Target, Hpt domain-containing protein from Micrococcaceae (possibly one domain of it): MPEEALFDPQIIHTLAANLGNKALAYRFLSDYLDLLPRRKSRIIDALGDRDPEVAMDAILSLKITSAMVGAQDAENRCRILQSLVTQGNLGTAALEATALGNSIDALAADAQQILTFHDLLSPGGG
Starting binder, a nanobody: QVQLQESGGGLVQAGGSLRLSCAASGTDESPKLMGWYRQAPGKERELVAGILLDVLTMYADSVKSRFTISRDNAKNTVYLQMNSLKPEDTAVYYCAADHFRGDGLDYWGQGTQVTVSS

The predicted pose of the binder on its target:
Amino acid sequence: MPEEALFDPQIIHTLAANLGNKALAYRFLSDYLDLLPRRKSRIIDALGDRDPEVAMDAILSLKITSAMVGAQDAENRCRILQSLVTQGNLGTAALEATALGNSIDALAADAQQILTFHDLLSPGGG
Amino acid sequence: QVQLQESGGGLVQAGGSLRLSCAASGTDESPKLMGWYRQAPGKERELVAGILLDVLTMYADSVKSRFTISRDNAKNTVYLQMNSLKPEDTAVYYCAADHFRGDGLDYWGQGTQVTVSS
């Protein structure tokens, strides 16, 4: 089955247009990417510790930030994790969190290509 | 440490309006992302609205055109204006914030109850 798109770049383009500043918009995307490994690990660790309260807080944090930068795959995986934790299905949630970890590299690679192209095309770089 | 204080909840009749406020304290730095979640009994906590860098807003489909998120940077406060309220909007509403620092911390408020009667 086709996978969902990893990013909707229109969201970052809309942010850039509303700010009147492409560099700020893409810096926000870069900040999001820099935090992904730590935020992912918080989810995995909380589920491994069987701590649904901490897991839910970590999942919801990643979900909203992924939505706001257009990281659709990460947002969708967080939606699935949220549902599993709410149902008390922590074992399946831990498996899905591992799958999220595996998808983060693909997400980062796609987003870095977007950032690299904009750095090459942007006159200030910043 | 950052603290979030929600206010403005209460009981209102269907069709009415409420404005929720969330004041951030404990730092001079304004969060880059602020948002509102809600949770009704027996349901998952869901995103209601978010505002990023004071310009990009996002809304759940169920509240589009009825709710407006806004921010007053001078007061370090985010608002949720809720119009044309329906009984299905009944929930505890939570404020959340993210500064996008290296620490990666999230902050949640205690929640404020909104009850919409028929």
């Amino acid at each position: 089955m086709p996978e969902e798109a990893l990013f909707d770049p229109q969201i970052i383009h809309t942010l850039a247009a509303n700010l009147g500043n492409k560099a700020l918009a893409y810096r926000f995307l870069s900040d999001y990417l820099d935090l992904l490994p730590r935020r992912k690990s918080r989810i995995i660790d909380a589920l491994g510790d069987r701590d649904p309260e901490v897991a839910m807080d970590a999942i919801l944090s990643l979900k909203i930030t992924s939505a706001m930068v257009g990281a659709q795959d990460a947002e969708n995986r967080c939606r699935i994790l949220q549902s599993l934790v709410t149902q008390g299905n922590l074992g399946t949630a831990a498996l899905e969190a591992t799958a999220l970890g595996n998808s983060i590299d693909a997400l980062a690679a796609d987003a870095q290509q977007i950032l690299t192209f904009h750095d090459l095309l942007s006159p200030g770089g910043g | 440490q950052v603290q979030l204080q929600e206010s403005g909840g209460g009981l209102v009749q269907a069709g009415g309006s409420l404005r929720l406020s969330c004041a951030a304290s404990g730092t001079d730095e304004s969060p880059k992302l602020m948002g509102w979640y809600r949770q009704a009994p027996g349901k998952e906590r869901e995103l209601v609205a978010g505002i990023l860098l004071d310009v990009l807003t996002m809304y759940a489909d169920s509240v589009k055109s009825r709710f407006t998120i806004s921010r007053d940077n001078a007061k370090n406060t985010v608002y949720l204006q809720m119009n044309s309220l329906k009984p299905e909007d009944t929930a505890v509403y939570y404020c959340a914030a993210d500064h996008f620092r290296g620490d990666g911390l999230d902050y949640w408020g205690q929640g404020t109850q909104v009850t919409v009667s028929s």

Residues are numbered sequentially along each chain as shown, not by an antibody scheme. The structures and outcomes below are all computed, not measured: plausible expectations that no experiment has checked.

The site lies on the target's helices. Much of it is greasy: Leu15, Leu19, Leu24, Phe28, Leu35, Leu60, Ile64, Ala67 and Met68. Charged residues sit among these, with Asp31 and Asp57 negative and Arg38, Arg39 and Arg42 positive. In the starting model, the binder's CDR2 leucines 52, 53 and 56 lie against the greasy part. From CDR3, Phe100 packs against the target's Phe28, Leu35 and Thr65, while Asp98 forms a salt bridge with Arg39. Framework residues such as Tyr37 and Trp108 meet the target around Leu60.

Each step below changes the parent sequence, meaning the best design so far. Try to answer each question before reading the prediction.

Step 1: I51V and L105Q

In the binder's CDR2, Ile51 only grazes the target's Met68. In CDR3, Leu105 has no lasting contact. What happens when the first becomes a slightly smaller Val and the second a polar Gln?

Prediction: binding stays about level, and the parent sequence is kept. Neither new residue makes a steady contact. A few framework and CDR2 contacts elsewhere drop out, including the Tyr37 hydrogen bond to the backbone of the target's Leu60. A likely reason for the small effect is that neither side chain was doing much to begin with.

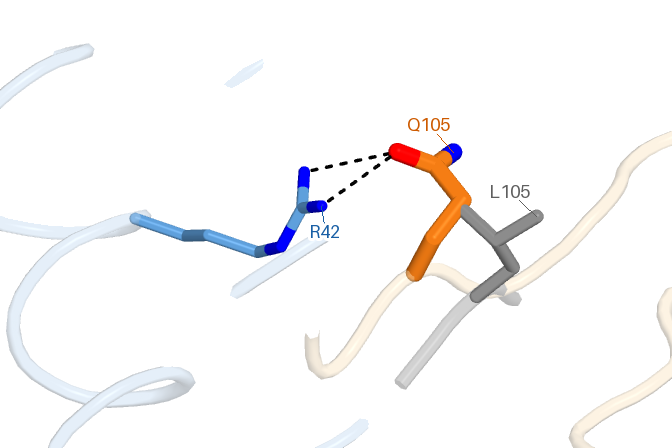
The L105Q mutation near the target's Arg42, with the old side chain in gray, the new one in orange and the target in blue. In every panel, a dashed line is a polar contact in that particular model; a bond that most other predictions lack is treated as absent in the text.

Step 2: L53Y and M58K

Both positions are in CDR2. Leu53 packs on the target's Leu19, and Met58 packs on Ala67 and Met68. Does the interface gain or lose when Leu53 becomes Tyr and Met58 becomes Lys?

Prediction: the modelled interface improves, and both mutations join the parent sequence. Tyr53 now packs on Leu24 and Phe28 and hydrogen-bonds to Asp31. Lys58 keeps Ala67 but gives up Met68. Tyrosine probably suits this spot because it offers an aromatic ring to greasy neighbors and a hydroxyl to an acid. Still, the two mutations come together, so neither can claim the gain.

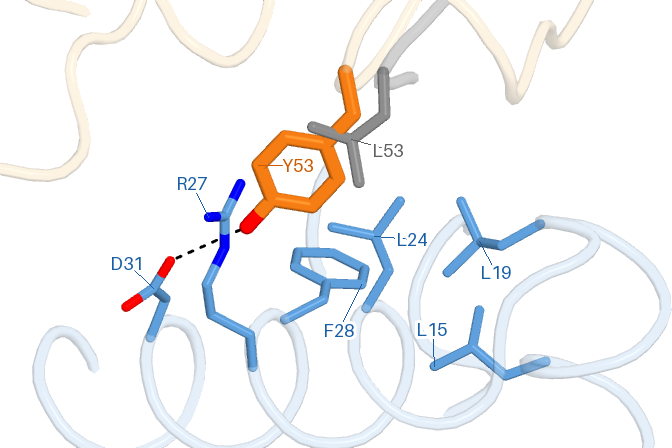
The L53Y mutation beside the target's Leu24, Phe28 and Asp31.

Step 3: L56R

In the parent sequence, Leu56 of CDR2 packs on the target's Leu19 and Met68. Can a long, positively charged Arg take its place?

Prediction: binding is much weaker, and the mutation is dropped. Arg56 still touches Met68 and even gains a hydrogen bond to that residue's backbone, but the contact with Leu19 is gone. Nearby, Tyr53 loses its hydrogen bond to Asp31. The likely problem is a charged group placed among greasy side chains.

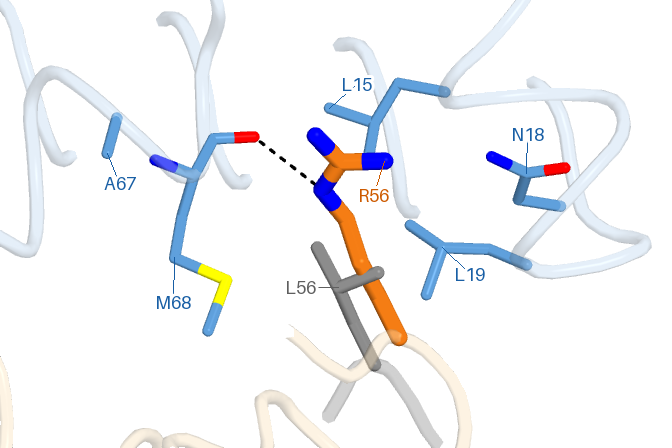
The L56R mutation next to the target's Leu19 and Met68.

Step 4: L52S and Y53V

Leu52 packs on the target's Phe28 and Met68. Its neighbor Tyr53 packs on Leu24 and Phe28 and hydrogen-bonds to Asp31. What follows if both shrink, to Ser and Val?

Prediction: there is little change in expected binding, so the parent sequence stands. Ser52 merely brushes Phe28 and Met68, and Val53 has no steady contact at all. However, Leu56 picks up Leu15 and Phe28, and Asp54 picks up Leu24. These neighboring contacts may make up for what the two smaller side chains give away.

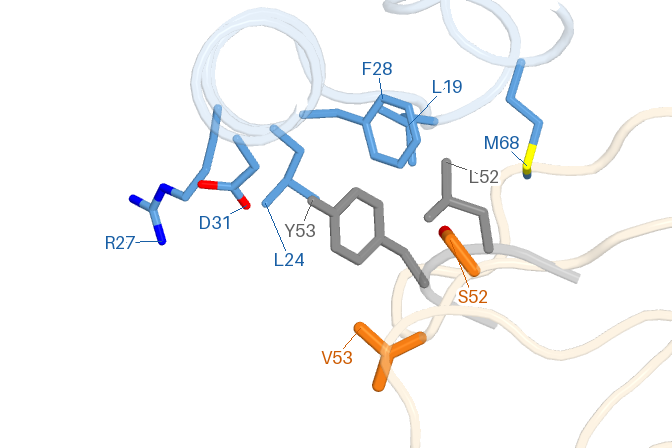
The L52S and Y53V mutations near the target's Leu24, Phe28, Asp31 and Met68.

Step 5: Y53F and F100Y

Here a hydroxyl leaves one position and appears at another. Tyr53 has the contacts described above. Phe100, in CDR3, packs on the target's Phe28, Asp31, Leu35 and Thr65. Is the exchange neutral?

Prediction: the interface deteriorates badly in the model, and neither mutation is kept. Phe53 loses the hydrogen bond to Asp31 but adds contact with Leu19, while Tyr100 keeps its old neighbors and adds Arg39. The contacts alone do not explain so large a drop. One possibility is that a polar hydroxyl at position 100 is costly near Phe28 and Leu35, but the pair is not separated.

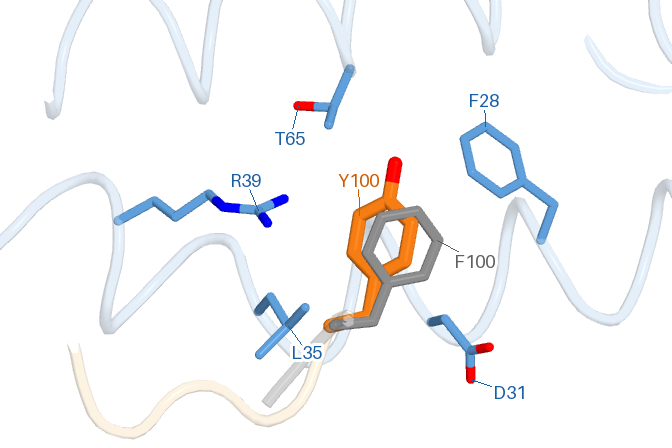
The F100Y mutation among the target's Phe28, Asp31, Leu35, Arg39 and Thr65.

Step 6: Y53S and L56W

Tyr53 again starts with Leu24, Phe28 and Asp31, and Leu56 with Leu19 and Met68. Now the first becomes a small Ser and the second a large Trp. Does the added bulk at 56 pay for the loss at 53?

Prediction: no, binding comes out far weaker, and the parent sequence is unchanged. Ser53 holds on to Phe28 only. Trp56 reaches more of the target, adding Leu15 and Asn18, yet Leu52 loses Met68 and Phe100 loses Phe28. Trp may be large enough to disturb its neighbors, though the smaller Ser could equally be at fault.

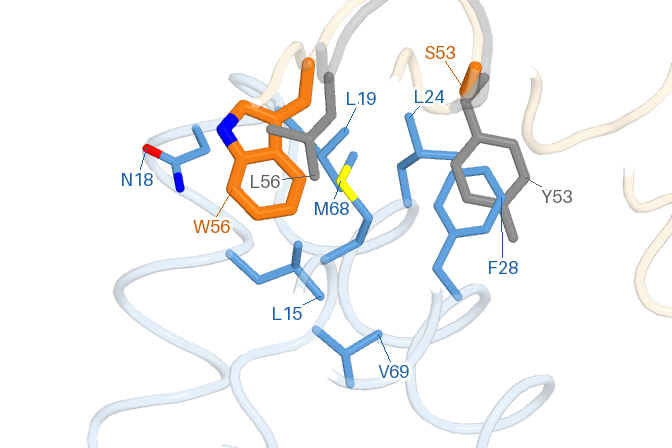
The Y53S and L56W mutations near the target's Leu15, Asn18, Leu19, Leu24, Phe28 and Met68.

Step 7: T57L

Thr57, in CDR2, does no more than skim the target's Met68. Does a larger, greasier Leu find something to hold?

Prediction: the modelled interface is worse, and Thr57 stays. Leu57 has no steady contact with the target. Elsewhere, Tyr37 gains packing on Ile64 and Asp106 gains packing on Ser61, so the contacts do not explain the decline.

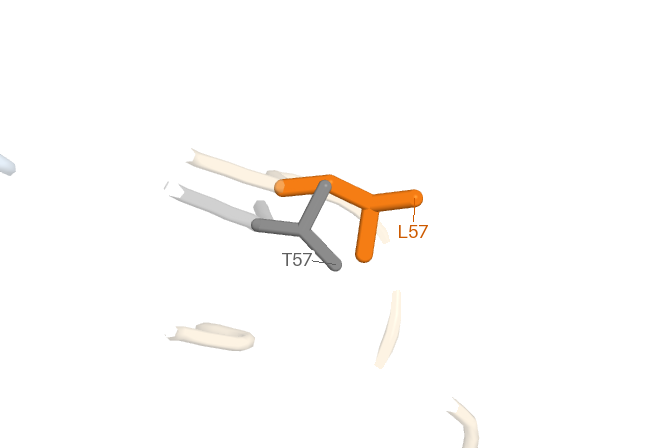
The T57L mutation, with no target residue close enough to be drawn.

Step 8: D98S and D103E

Both positions are in CDR3. Asp98 forms a salt bridge with the target's Arg39, and the backbone of Asp103 hydrogen-bonds to Arg42. How does the interface respond when Asp98 becomes an uncharged Ser and Asp103 a longer acid, Glu?

Prediction: a large loss of binding is expected, and both mutations are discarded. Ser98 has only slight contact with Arg39 and Thr65. The backbone of residue 103 now bonds to Arg38 instead, and Tyr53 loses both Phe28 and Asp31. The missing negative charge opposite Arg39 is a likely cause, but D103E is not tested apart from it.

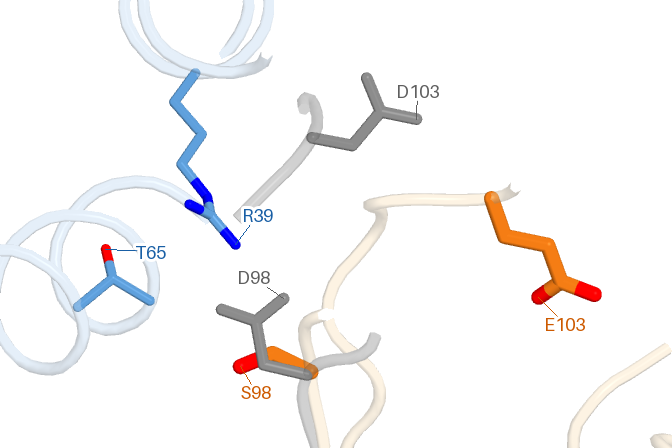
The D98S and D103E mutations near the target's Arg39 and Thr65.

Step 9: K58I

Lys58, carried since step 2, packs on the target's Ala67. Would a greasy Ile do better here?

Prediction: the two are roughly equal in computed binding, and Lys58 remains. Ile58 packs on Ala67 and also on Met68. The extra contact brings no clear benefit, which suggests that this position accepts either kind of side chain.

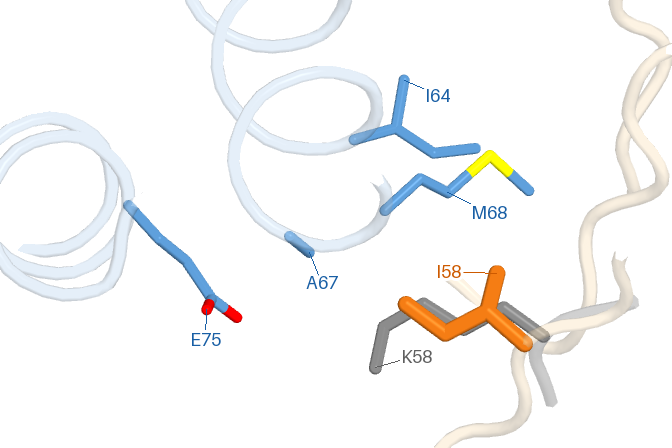
The K58I mutation beside the target's Ala67 and Met68.

Step 10: G102E

Gly102, in CDR3, has only light contact with the target's Leu35, Arg38 and Arg39. What does a negatively charged Glu do in its place?

Prediction: binding becomes stronger in the model, and Glu102 enters the parent sequence. Its own contacts remain light, limited to Leu35 and Arg38. Lys58 regains Met68, while Asp106 now sits close to the target's Asp57, a pairing of like charges. A negative charge near Arg38 may help, but no salt bridge forms, so the contacts only partly account for the gain.

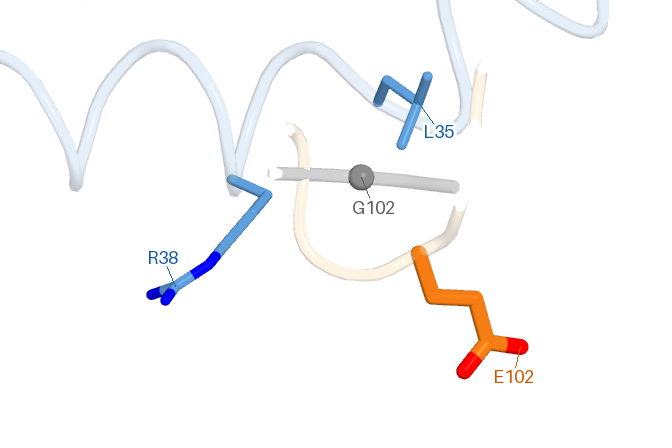
The G102E mutation near the target's Leu35 and Arg38.

Step 11: L56Y and E102P

Leu56 now packs on the target's Asn18, Leu19 and Met68. Glu102 still touches Leu35 and Arg38 only lightly. What if Leu56 becomes Tyr while Glu102 becomes Pro?

Prediction: the modelled interface improves again, and both mutations are carried forward. Tyr56 keeps its neighbors, adds Leu15 and hydrogen-bonds to the backbone of Met68. Pro102 has the same light contacts as Glu102. Tyr53 trades its hydrogen bond to Asp31 for packing on Leu19. Tyr56 may help by combining a broad ring with a polar group, but this step alone cannot separate it from Pro102.

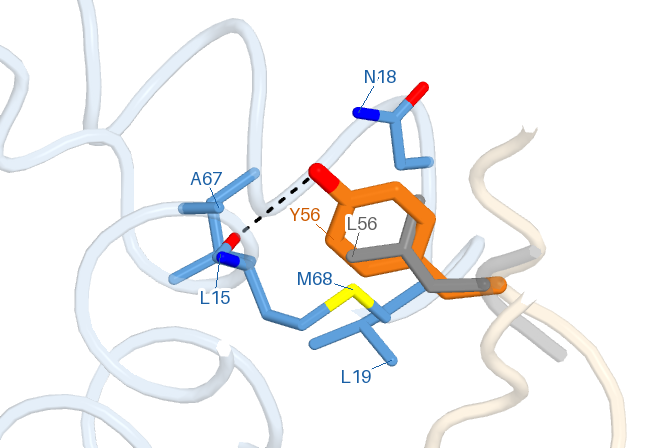
The L56Y mutation among the target's Leu15, Asn18, Leu19, Ala67 and Met68.

Step 12: L33V and F100M

Leu33, in CDR1, packs on the target's Ile64 and Met68. Phe100 packs on Phe28, Asp31, Leu35 and Thr65. Do Val and Met, both still greasy, serve as well?

Prediction: binding is weaker, and the parent sequence is retained. Val33 keeps its contacts and adds Phe28. Met100 swaps Thr65 for Tyr32, and Tyr56 loses its hydrogen bond to Met68. Losing the aromatic ring at position 100 is a plausible cause, though the two mutations are tried together.

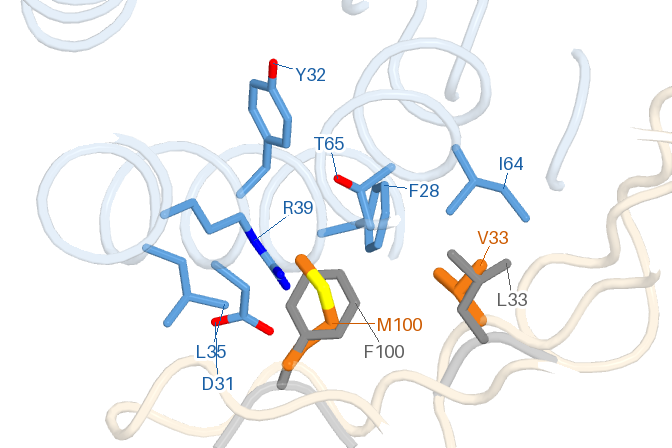
The L33V and F100M mutations near the target's Phe28, Asp31, Tyr32, Leu35, Ile64 and Thr65.

Step 13: Y56L and L105I

Tyr56 has the packing and hydrogen bond gained in step 11, and Leu105 packs on the target's Arg42. What happens if position 56 returns to Leu and Leu105 becomes Ile?

Prediction: the interface deteriorates, and neither mutation is adopted. Leu56 keeps only Asn18 and Met68, Ile105 has weak contact with Arg42, and Leu52 loses Leu19. The smaller side chain at 56, without a polar group, is a likely contributor, but L105I could also matter.

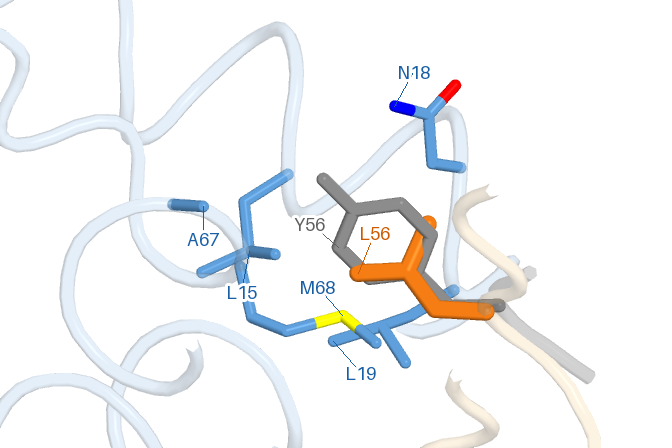
The Y56L mutation, made alongside L105I, near the target's Asn18 and Met68.

Step 14: Y56L

This time Tyr56 changes to Leu alone, with Leu105 left in place. Is the effect the same?

Prediction: binding is again weaker, and Tyr56 stays. Leu56 holds Asn18, Leu19 and Met68 but loses Leu15 and the hydrogen bond. Tyr53 recovers its bond to Asp31, which does not rescue the design. This single mutation shows that the model prefers Tyr to Leu at 56 when Pro102 is present, probably for its larger, partly polar ring.

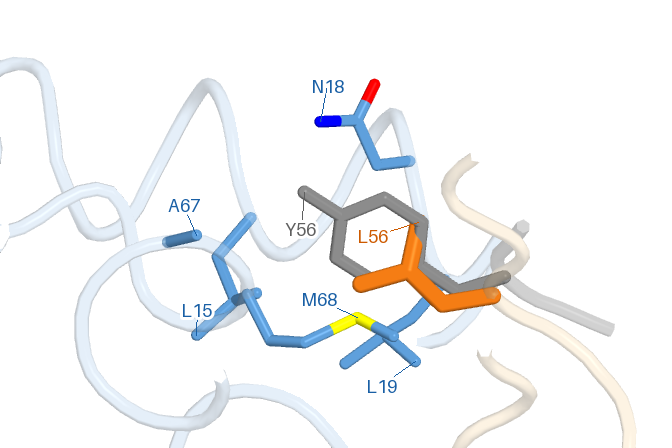
The Y56L mutation on its own, near the target's Leu15, Asn18, Leu19 and Met68.

Step 15: K32Y and L33V

Both positions are in CDR1. Lys32 forms a salt bridge with the target's Asp31, and Leu33 packs on Ile64 and Met68. Can Tyr and Val replace them?

Prediction: expected binding barely moves, and the parent sequence is unchanged. Tyr32 packs on Phe28 and Asp31 and hydrogen-bonds to Asp31, while Val33 keeps only Ile64. Tyr56 loses Leu19 and its hydrogen bond to Met68. A polar tyrosine can probably stand in for a positive charge beside this acid.

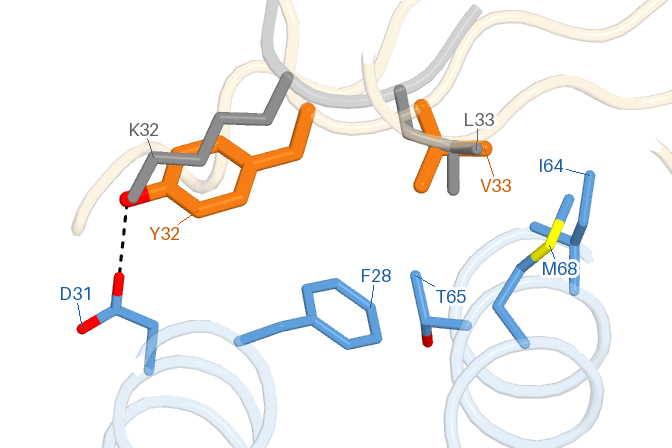
The K32Y and L33V mutations near the target's Phe28, Asp31, Ile64 and Met68.

The final design

The best design is the parent sequence from step 11, which carries L53Y, L56Y, M58K and G102P relative to the start. Its predicted binding is far stronger than the starting binder's, and the model is confident in the interface.

Final binder: QVQLQESGGGLVQAGGSLRLSCAASGTDESPKLMGWYRQAPGKERELVAGILYDVYTKYADSVKSRFTISRDNAKNTVYLQMNSLKPEDTAVYYCAADHFRPDGLDYWGQGTQVTVSS

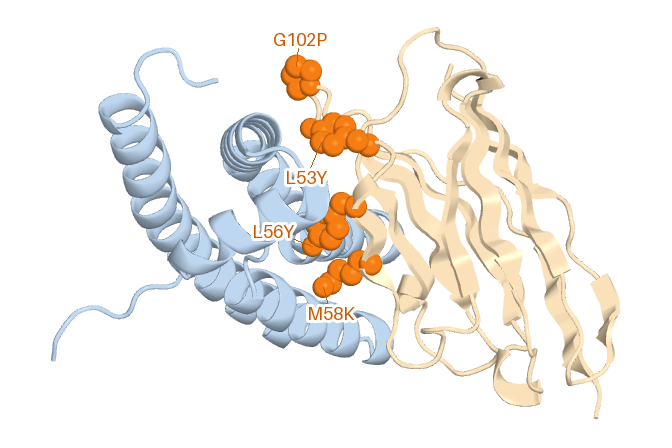
The whole modelled complex, with the target in pale blue, the binder in pale orange and the side chains that differ from the start as orange spheres.

What this target wants from a binder

The predictions favor a tyrosine at position 56, set against Leu15, Asn18, Leu19 and Met68. This is the best-isolated lesson: Leu is worse there, and Arg, tried before Tyr arrived, is far worse. Trp also fares badly, but only alongside Y53S. The hydrogen bond to Met68 may not be decisive, since step 15 loses it at little cost.

At position 53, Tyr arrives with a gain, but never alone. Its bond to Asp31 appears dispensable, because the final design lacks it.

In CDR3, the predictions favor keeping Phe100 against Phe28 and Leu35, and Asp98 opposite Arg39. Every design that changes either one is worse, though always with a second mutation present. Position 102 improves from Gly to Glu, and Pro also works there alongside Tyr56, so a charge is not essential.

Other positions are more forgiving. Position 58 accepts Lys or Ile, and position 32 seems to accept Lys or Tyr facing Asp31. What the predictions advise against is a positive charge at 56, the loss of the acid at 98, and Leu at 57, where the reason remains unclear.